# A nanobody against the cold shock protein CspA

CspA is a small bacterial cold shock-like protein, from a family that binds single-stranded nucleic acids.

Target sequence: MTTGVVKWFNLQKGYGFIQRSDKPNNDVFVHISALQEAGIHILNEGDKVSFDLSESKGKISATNLKLLNN

Starting nanobody: QVQLVESGGGLVQTGDSLRLSCAASGRTFSIEWMGWFRQAPGKERELVAAINSDGDYAYYADFAKGRFTISRDNAKNMLYLRMSSLKPEDTAVYYCAASEDFYGYDDDEDYKYWGQGTQVTVSS

Structure prediction before any mutation:
């Protein structure tokens, strides 16, 4: 489990990127399916999230998303 | 079918700036990512930067952050790479590439279309 700040997300395109707290120079990809599984409608730039790193289809992506309040 | 043609390479000195251009033609509407890759002699081809179809998100390799800027002009079907503070280790053949896959931003195996490359040589 790691945390980060949403850098960019686009609903029409169905993906976005999260700046990782542990590797701030390495954005992690997030697909809209991860939002749907978490019951999250949208991510906005600056939203704080927690997530797991999953390797699938040869790519590392964010899964098990949770919006962090405060 | 997409065709990509790079230009703007050359010999420059350490500390110089250089702008590479890539002209895209053909059926470009299906492209989600355009990127610049480079390959130095004896090394594997590596991502420099990629930009999505709208141009509103760009992904950079660590060595490129703060020195290189990727941009695109969709009206002209052009992709650019502005390189500043060039170092001898930036010497490589630079390739323009395009991918139809939204996962295909950072891995050369996901890029379907490639230019022939333009040489950049940075002398000390």
């Amino acid at each position: 489990m790691t945390t980060g700040v949403v850098k960019w997300f686009n609903l029409q395109k169905g993906y976005g990127f999260i700046q990782r707290s542990d590797k701030p120079n390495n954005d992690v990809f997030v697909h809209i399916s991860a939002l749907q599984e978490a019951g999250i409608h949208i991510l906005n730039e600056g939203d704080k999230v927690s997530f797991d790193l999953s390797e699938s289809k040869g790519k590392i992506s964010a899964t098990n998303l949770k919006l962090l309040n405060n | 079918q997409v065709q990509l043609v790079e230009s703007g390479g050359g010999l420059v000195q350490t500390g110089d700036s250089l702008r590479l251009s890539c002209a895209a033609s053909g059926r470009t509407f299906s492209i989600e990512w355009m990127g610049w890759f480079r390959q130095a002699p004896g090394k594997e081809r590596e991502l420099v930067a990629a930009i999505n179809s709208d141009g509103d998100y760009a992904y950079y390799a660590d060595f490129a952050k703060g020195r290189f800027t990727i941009s695109r002009d969709n009206a002209k079907n052009m992709l650019y790479l502005r390189m500043s503070s060039l170092k001898p280790e930036d010497t490589a053949v630079y390739y323009c590439a395009a991918s139809e896959d939204f996962y295909g931003y950072d891995d050369d195996e996901d890029y379907k279309y490639w230019g022939q490359g333009t040489q950049v040589t940075v002398s000390s």

The site is an aromatic patch on the target's strands, formed by Trp8, Tyr15, Phe17, Phe29 and His31 and bordered by Lys13, Asn25, Asp27 and Lys59. Numbering runs sequentially along each chain rather than following an antibody scheme. All structures and binding outcomes here are computer predictions, not measurements. Each step is compared with the working design, the best one so far.

## The aromatic patch and its borders

The first step is F102I in the binder's CDR3, where Phe102 rests against the target's Tyr15, Phe29 and His31. Computed binding goes up, and this becomes the working design. Ile102 keeps Tyr15 and Phe29, while the binder's Tyr103 takes over the contact with His31. A compact, branched hydrocarbon probably fits here more comfortably than a ring.

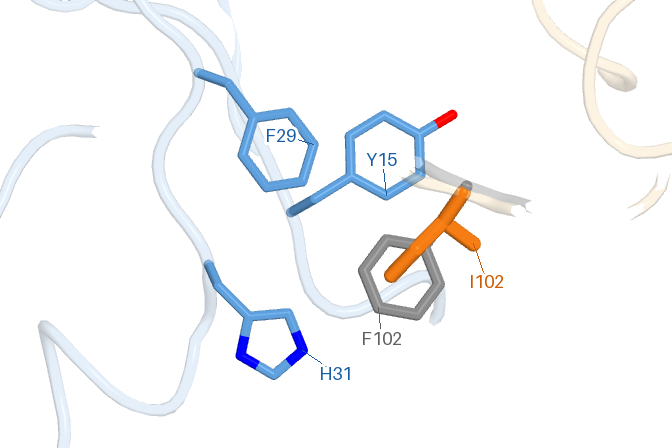
F102I beside Tyr15, Phe29 and His31, with the old side chain in gray, the new one in orange and target residues in blue. Only one of the repeated predictions is pictured each time, with dashes for its possible hydrogen bonds; the description keeps to bonds found in a majority of the models.

In CDR2, D56S replaces an aspartate that touches the target's Trp8 and hydrogen-bonds to it. Predicted affinity is essentially unchanged, so Asp56 stays. Serine still meets Trp8 but makes no hydrogen bond, suggesting that this bond contributes little.

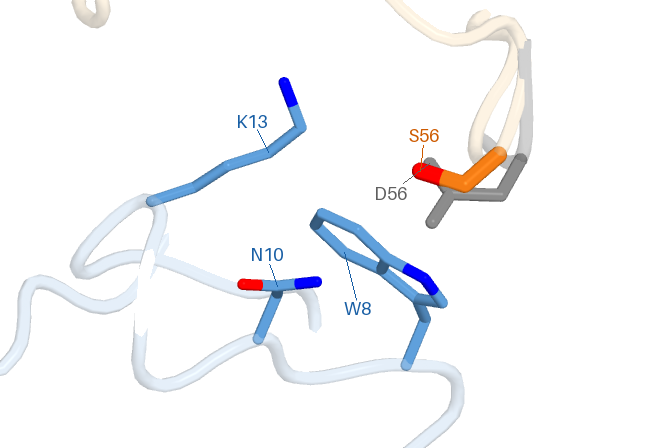
D56S with the target's Trp8, Asn10 and Lys13.

D110Y removes a CDR3 aspartate that forms a salt bridge with the target's Lys59. The variant ranks better and is carried forward. Tyr110 lies against Lys59, as the binder's Tyr105 now does too, although Tyr103 leaves the target's His31. Lysine has a long hydrocarbon stem that rings can cover, and the binder's Asp106 still pairs with its charge, which may make a second acid dispensable.

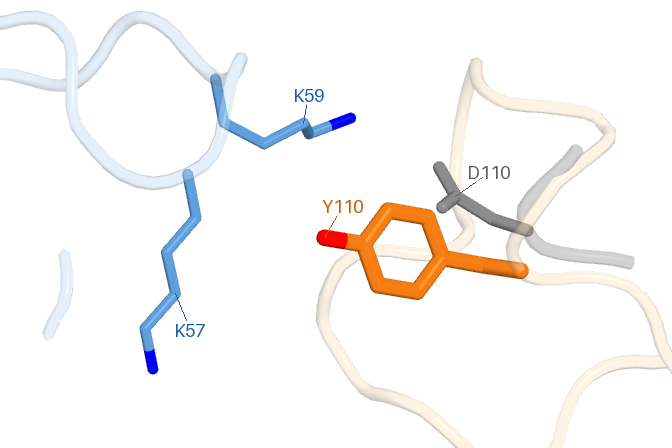
D110Y near the target's Lys57 and Lys59.

## The binder's loops between Lys59 and Lys13

Next is Y103I. The binder's Tyr103 contacts the target's Phe29 and Lys59, and its backbone hydrogen-bonds to Lys59. Computed binding goes down sharply, and the mutation is set aside. Ile103 keeps Phe29 and the backbone bond, but both it and the binder's Tyr105 lose their packing against Lys59. Farther off, the binder's Glu32 separates from the target's Tyr15. In this setting, the smaller side chain seems to unsettle more than its own neighborhood.

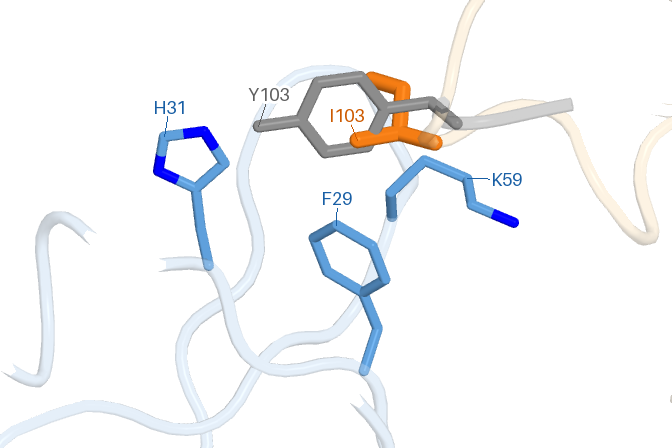
Y103I with the target's Phe29, His31 and Lys59.

E32M changes the CDR1 glutamate that makes a salt bridge with the target's Lys13 and both touches and hydrogen-bonds to Tyr15. The variant is predicted to bind far more weakly. Met32 finds no lasting contact, and the binder's Ser53 loses its bond to Lys13, while Asp56 leaves Trp8 to pair with that lysine. The glutamate probably anchors this polar edge in a way a neutral side chain cannot.

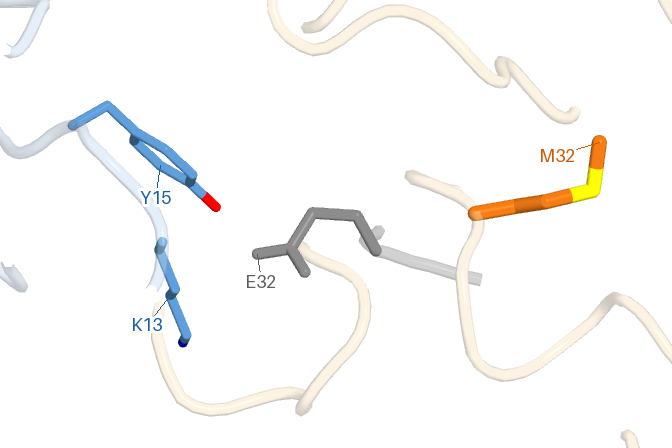
E32M beside the target's Lys13 and Tyr15.

The following step combines D56M, Y103I and G104A. Beforehand, the binder's Asp56 touches and hydrogen-bonds to the target's Trp8, Tyr103 engages Phe29 and Lys59, and Gly104 has no stable contact. The combination outperforms the working design in silico, and all three mutations are kept.

Met56 lies against Trp8, Ile103 holds both Phe29 and Lys59 with its backbone bond intact, and Ala104 grazes Lys59. The binder's Asn52 also gains a hydrogen bond to the target's Tyr15. Since Y103I alone was strongly unfavorable, its effect depends on its companions. Alanine might stiffen the loop, and methionine might suit the tryptophan ring, but this step cannot separate their contributions.

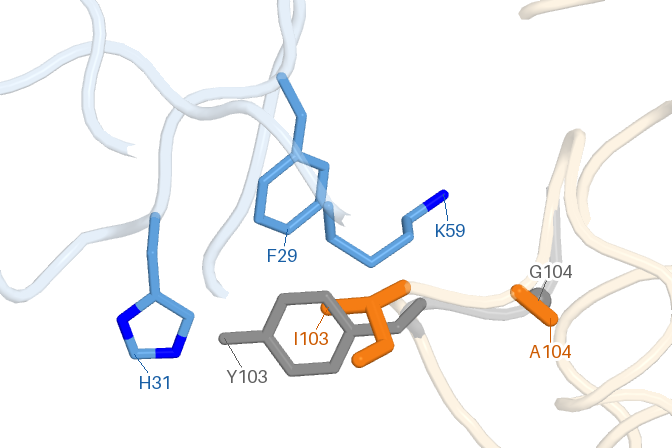
Y103I and G104A with the target's Phe29, His31 and Lys59.

## CDR3 and CDR2 across the strands

I102K puts a lysine where the binder's isoleucine sits against the target's Tyr15 and Phe29. Predicted affinity decreases steeply. The model cannot place this variant reliably, so its contacts are unknown. Burying a charge among rings, near the target's own Lys13, is plausibly costly.

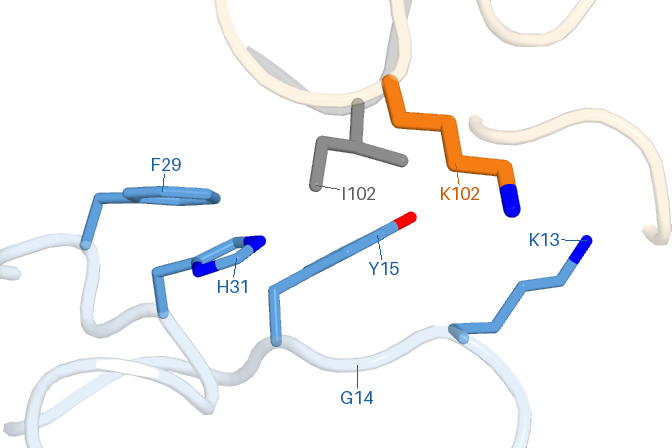
I102K near the target's Lys13, Tyr15, Phe29 and His31.

Y59E alters the CDR2 tyrosine that leans on the target's Phe17 and Asp27. This variant ranks far worse. Glu59 loses the Phe17 contact and brings a negative charge close to Asp27, so lost packing and repulsion probably both count.

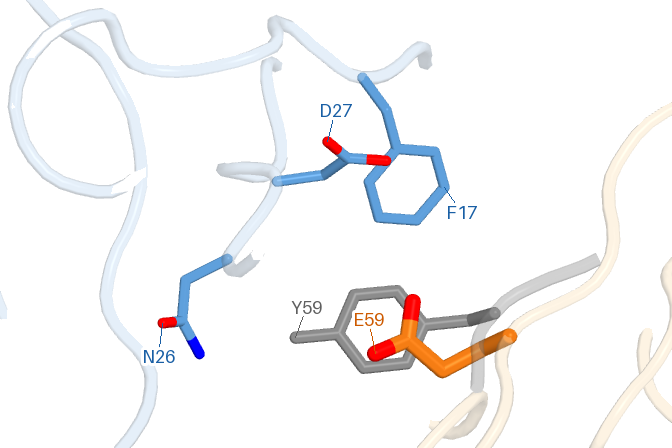
Y59E with the target's Phe17, Asn26 and Asp27.

Y110F takes the hydroxyl off the binder ring that covers the target's Lys59. Computed binding holds about level, and the working design retains tyrosine. Phenylalanine makes the same contact, which suggests that the ring is the useful part.

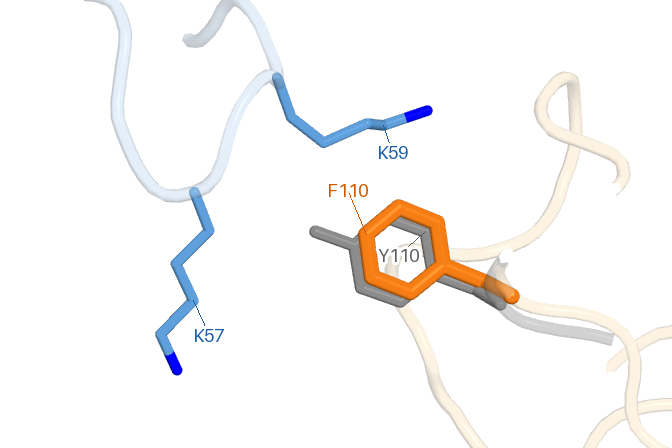
Y110F near the target's Lys57 and Lys59.

With Y57M, the change falls on a CDR2 tyrosine that contacts the target's Trp8 and Phe17 and hydrogen-bonds to Asp27. The variant underperforms by a wide margin in silico, and no dependable binding pose emerges. Methionine is hydrophobic but has neither a flat ring nor a hydroxyl, and either absence could matter.

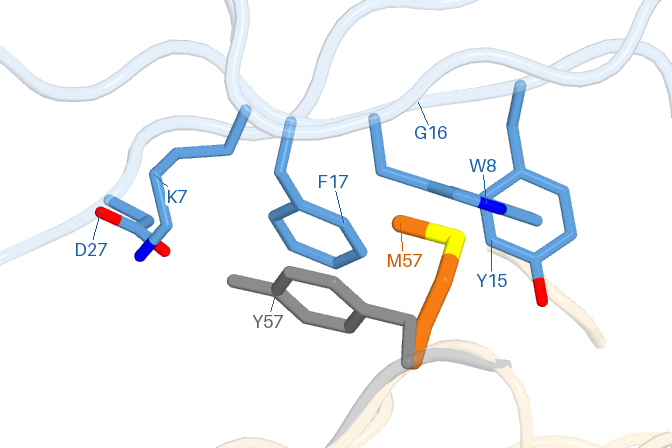
Y57M laid onto the earlier design's pose, with the target's Trp8, Tyr15, Phe17 and Asp27.

I102Y returns a ring to the binder position facing the target's Tyr15 and Phe29. It is predicted to bind more weakly. Tyr102 keeps both partners, reaches His31 and hydrogen-bonds to it, while the binder's Glu32 loses some contact with the target's Lys13. The added contacts do not explain the decline, but as with phenylalanine, a ring may simply fit less well than isoleucine.

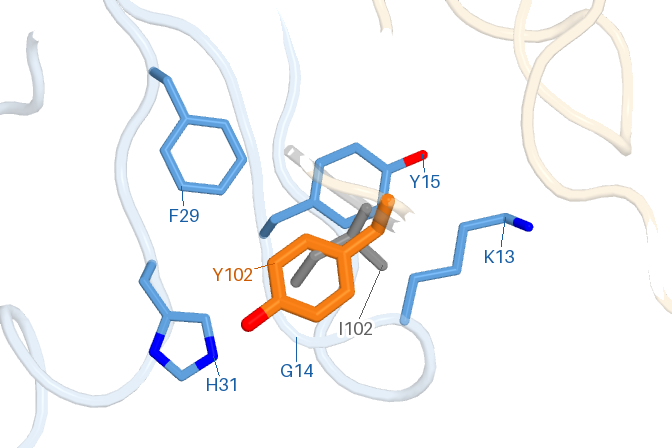
I102Y near the target's Tyr15, Phe29 and His31.

Y57D substitutes a short acid for the binder tyrosine spanning the target's Trp8, Phe17 and Asp27. Computed binding goes down a long way, and the nanobody's placement becomes uncertain. Aspartate would be expected to leave the rings uncovered and to offer Asp27 a like charge instead of a hydrogen-bond donor.

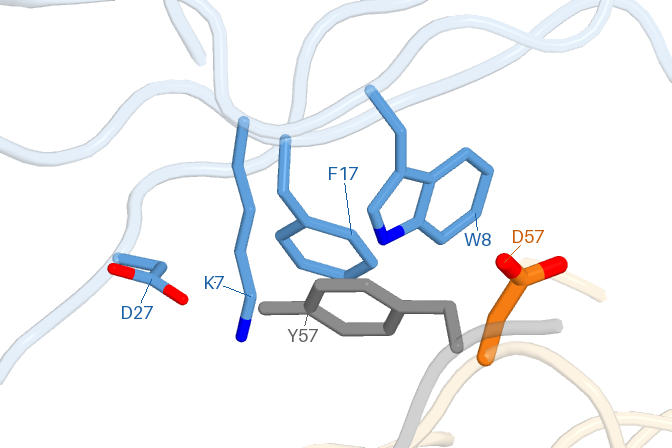
Y57D with the target's Lys7, Trp8, Phe17 and Asp27.

## Around Tyr15 and Phe29

N52K lengthens and charges the CDR2 residue that hydrogen-bonds to the target's Tyr15. The result ranks much worse, with no trustworthy pose to inspect. A lysine may be too long for this space, and it would sit near the target's positive Lys13.

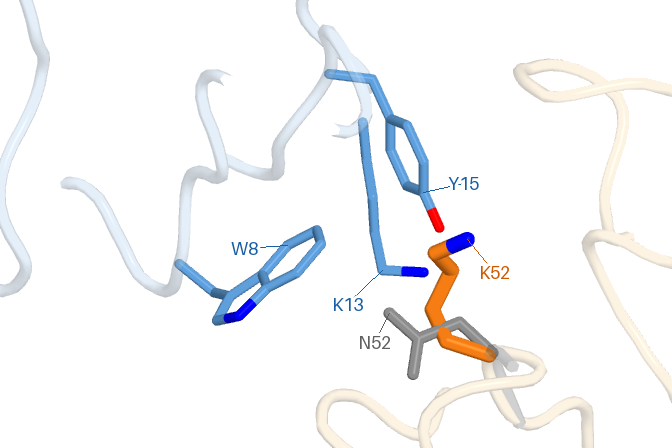
N52K laid onto the earlier design's pose, with the target's Trp8, Lys13 and Tyr15.

M56D, I102F and A104G together restore three starting residues. In the working design, Met56 meets the target's Trp8, Ile102 meets Tyr15 and Phe29, and Ala104 brushes Lys59. Predicted affinity decreases greatly.

Asp56 still touches Trp8 and Phe102 regains His31, but Gly104 and the binder's Tyr105 fall out of contact with Lys59. The binder's Asp54 pairs with the target's Lys13, while Glu32 touches that lysine less. No single reversal can be blamed, though this is again a poor result for Ile103 without Met56 and Ala104.

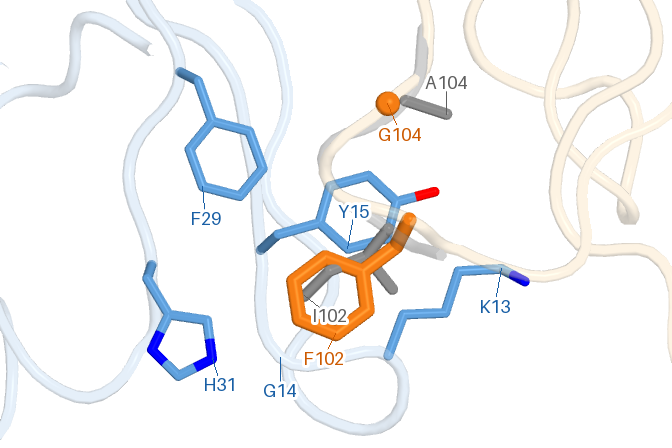
I102F and A104G near the target's Tyr15, Phe29 and His31.

I102Q places a neutral, polar side chain where the binder's isoleucine contacts the target's Tyr15 and Phe29. The variant is predicted to bind much more weakly. Gln102 reaches only Tyr15, and the binder's Tyr59 slips off the target's Phe17. Taken with the lysine and ring variants, this points to a preference for a side chain that is both nonpolar and compact.

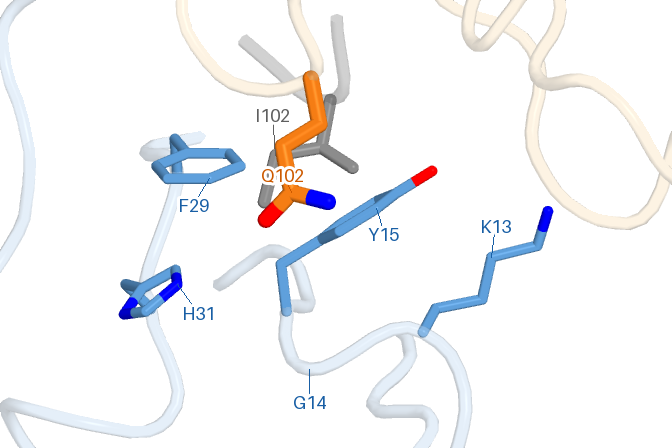
I102Q near the target's Tyr15, Phe29 and His31.

## Around Phe17 and Asp27

Y105W enlarges the CDR3 ring that lies among the target's Phe17, Phe29 and Lys59. It underperforms the working design in silico. Trp105 has the same partners, so the contacts offer no explanation, although its extra bulk may be awkward to accommodate.

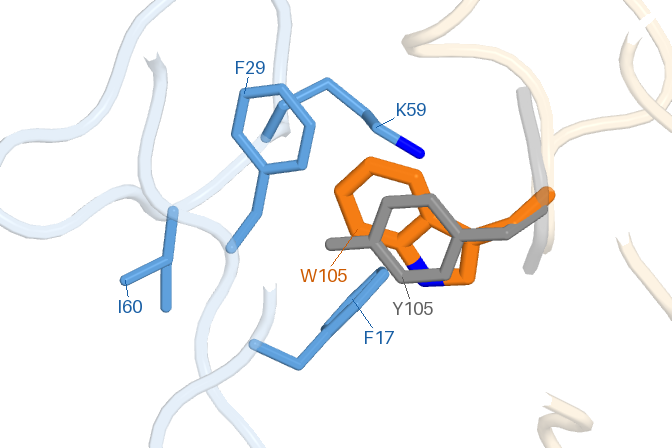
Y105W with the target's Phe17, Phe29, Lys59 and Ile60.

Y59F removes the hydroxyl from the binder tyrosine beside the target's Phe17 and Asp27. Computed binding goes down, though less than with glutamate. Phe59 loses Phe17 and only skims Asp27. The hydroxyl may help seat the ring at this polar border, even without an evident hydrogen bond.

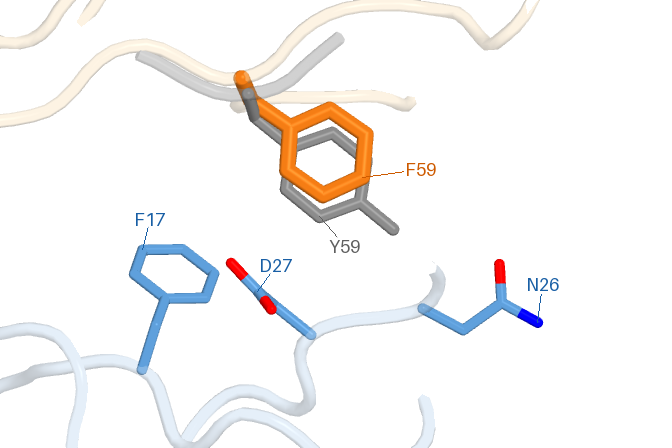
Y59F with the target's Phe17, Asn26 and Asp27.

Another step joins W33V, N52E and Y59A. The binder's Trp33, in CDR1, rests on the target's Tyr15 and Phe17, Asn52 bonds to Tyr15, and Tyr59 meets Phe17 and Asp27. The combination ranks far worse.

The nanobody shifts, and neither Val33 nor Ala59 holds on to the target. Glu52 touches Trp8 and forms a salt bridge with Lys13, while the binder's Ile102 trades Phe29 for Phe17 and Lys65 loses its bond to the target's Asn25. The new charge pairing apparently cannot offset the lost rings and altered pose, but the individual effects are unresolved.

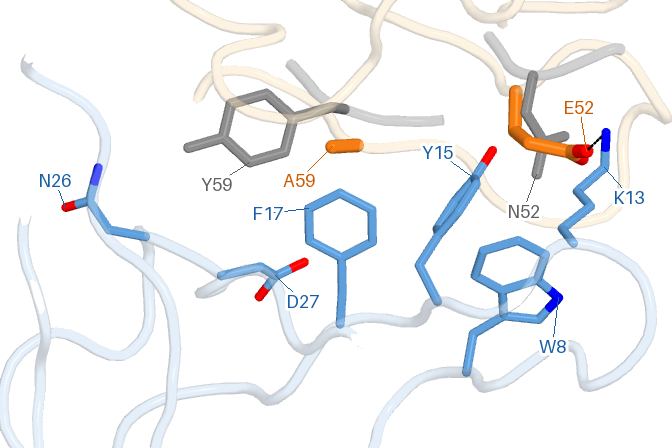
N52E and Y59A with the target's Trp8, Lys13, Tyr15, Phe17 and Asp27.

Y57F keeps the binder ring that meets the target's Trp8 and Phe17 but deletes the hydroxyl bonded to Asp27. Predicted affinity decreases sharply. Phe57 touches Trp8 and Asn10, having lost both Phe17 and Asp27. Methionine and aspartate also fare badly here, so the hydroxyl probably fixes the ring in a position that serves all its partners.

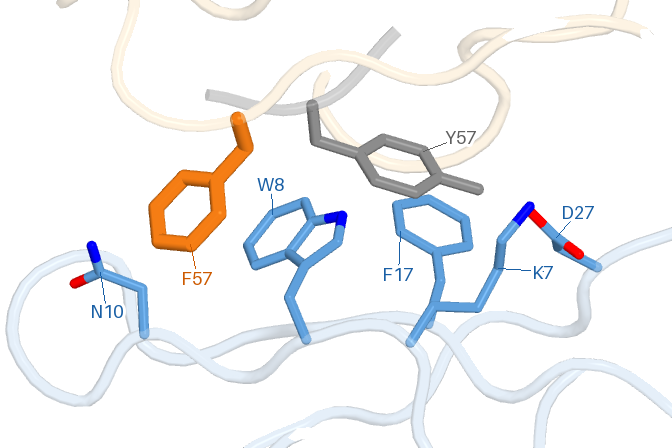
Y57F with the target's Trp8, Asn10, Phe17 and Asp27.

## What the target asks of a binder

The best design overall carries D56M, F102I, Y103I, G104A and D110Y. It is predicted to bind far more tightly than the starting nanobody, with a confidently modelled interface.

Final nanobody: QVQLVESGGGLVQTGDSLRLSCAASGRTFSIEWMGWFRQAPGKERELVAAINSDGMYAYYADFAKGRFTISRDNAKNMLYLRMSSLKPEDTAVYYCAASEDIIAYDDDEYYKYWGQGTQVTVSS

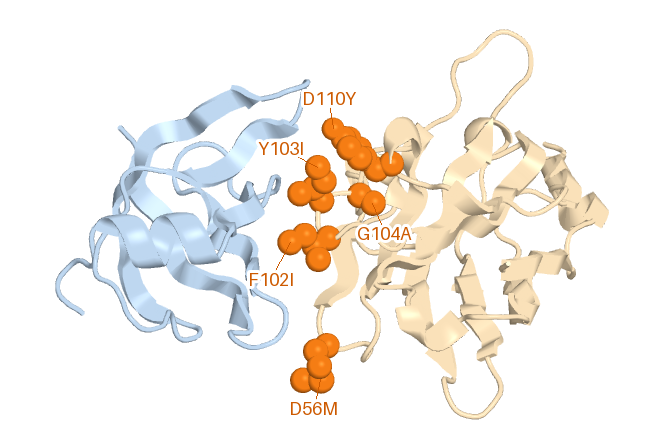
The whole final complex, with the target in pale blue, the binder in pale orange and the side chains that differ from the start as orange spheres.

The predictions favor covering the target's aromatic patch with closely fitted side chains. Binder position 102 does best with compact, nonpolar isoleucine against Tyr15 and Phe29, and 105 prefers tyrosine to tryptophan. Tyrosines at 57 and 59 link the patch to the target's Asp27, with the hydroxyl especially important at 57. The binder's Trp33 also covers the patch, though it is never changed alone.

At the edges, the predictions favor the binder's Glu32 against the target's Lys13 and Tyr15, with Asn52 bonding to Tyr15. The target's Lys59 is well served by an aromatic ring at binder position 110, alongside the salt bridge from Asp106. Ile103 is favored only in the company of Met56 and Ala104.

The predictions argue against charged, polar or bulky residues at binder position 102, acids at 57 or 59, lysine at 52, and giving up Glu32 or the tyrosine hydroxyls near the target's Asp27.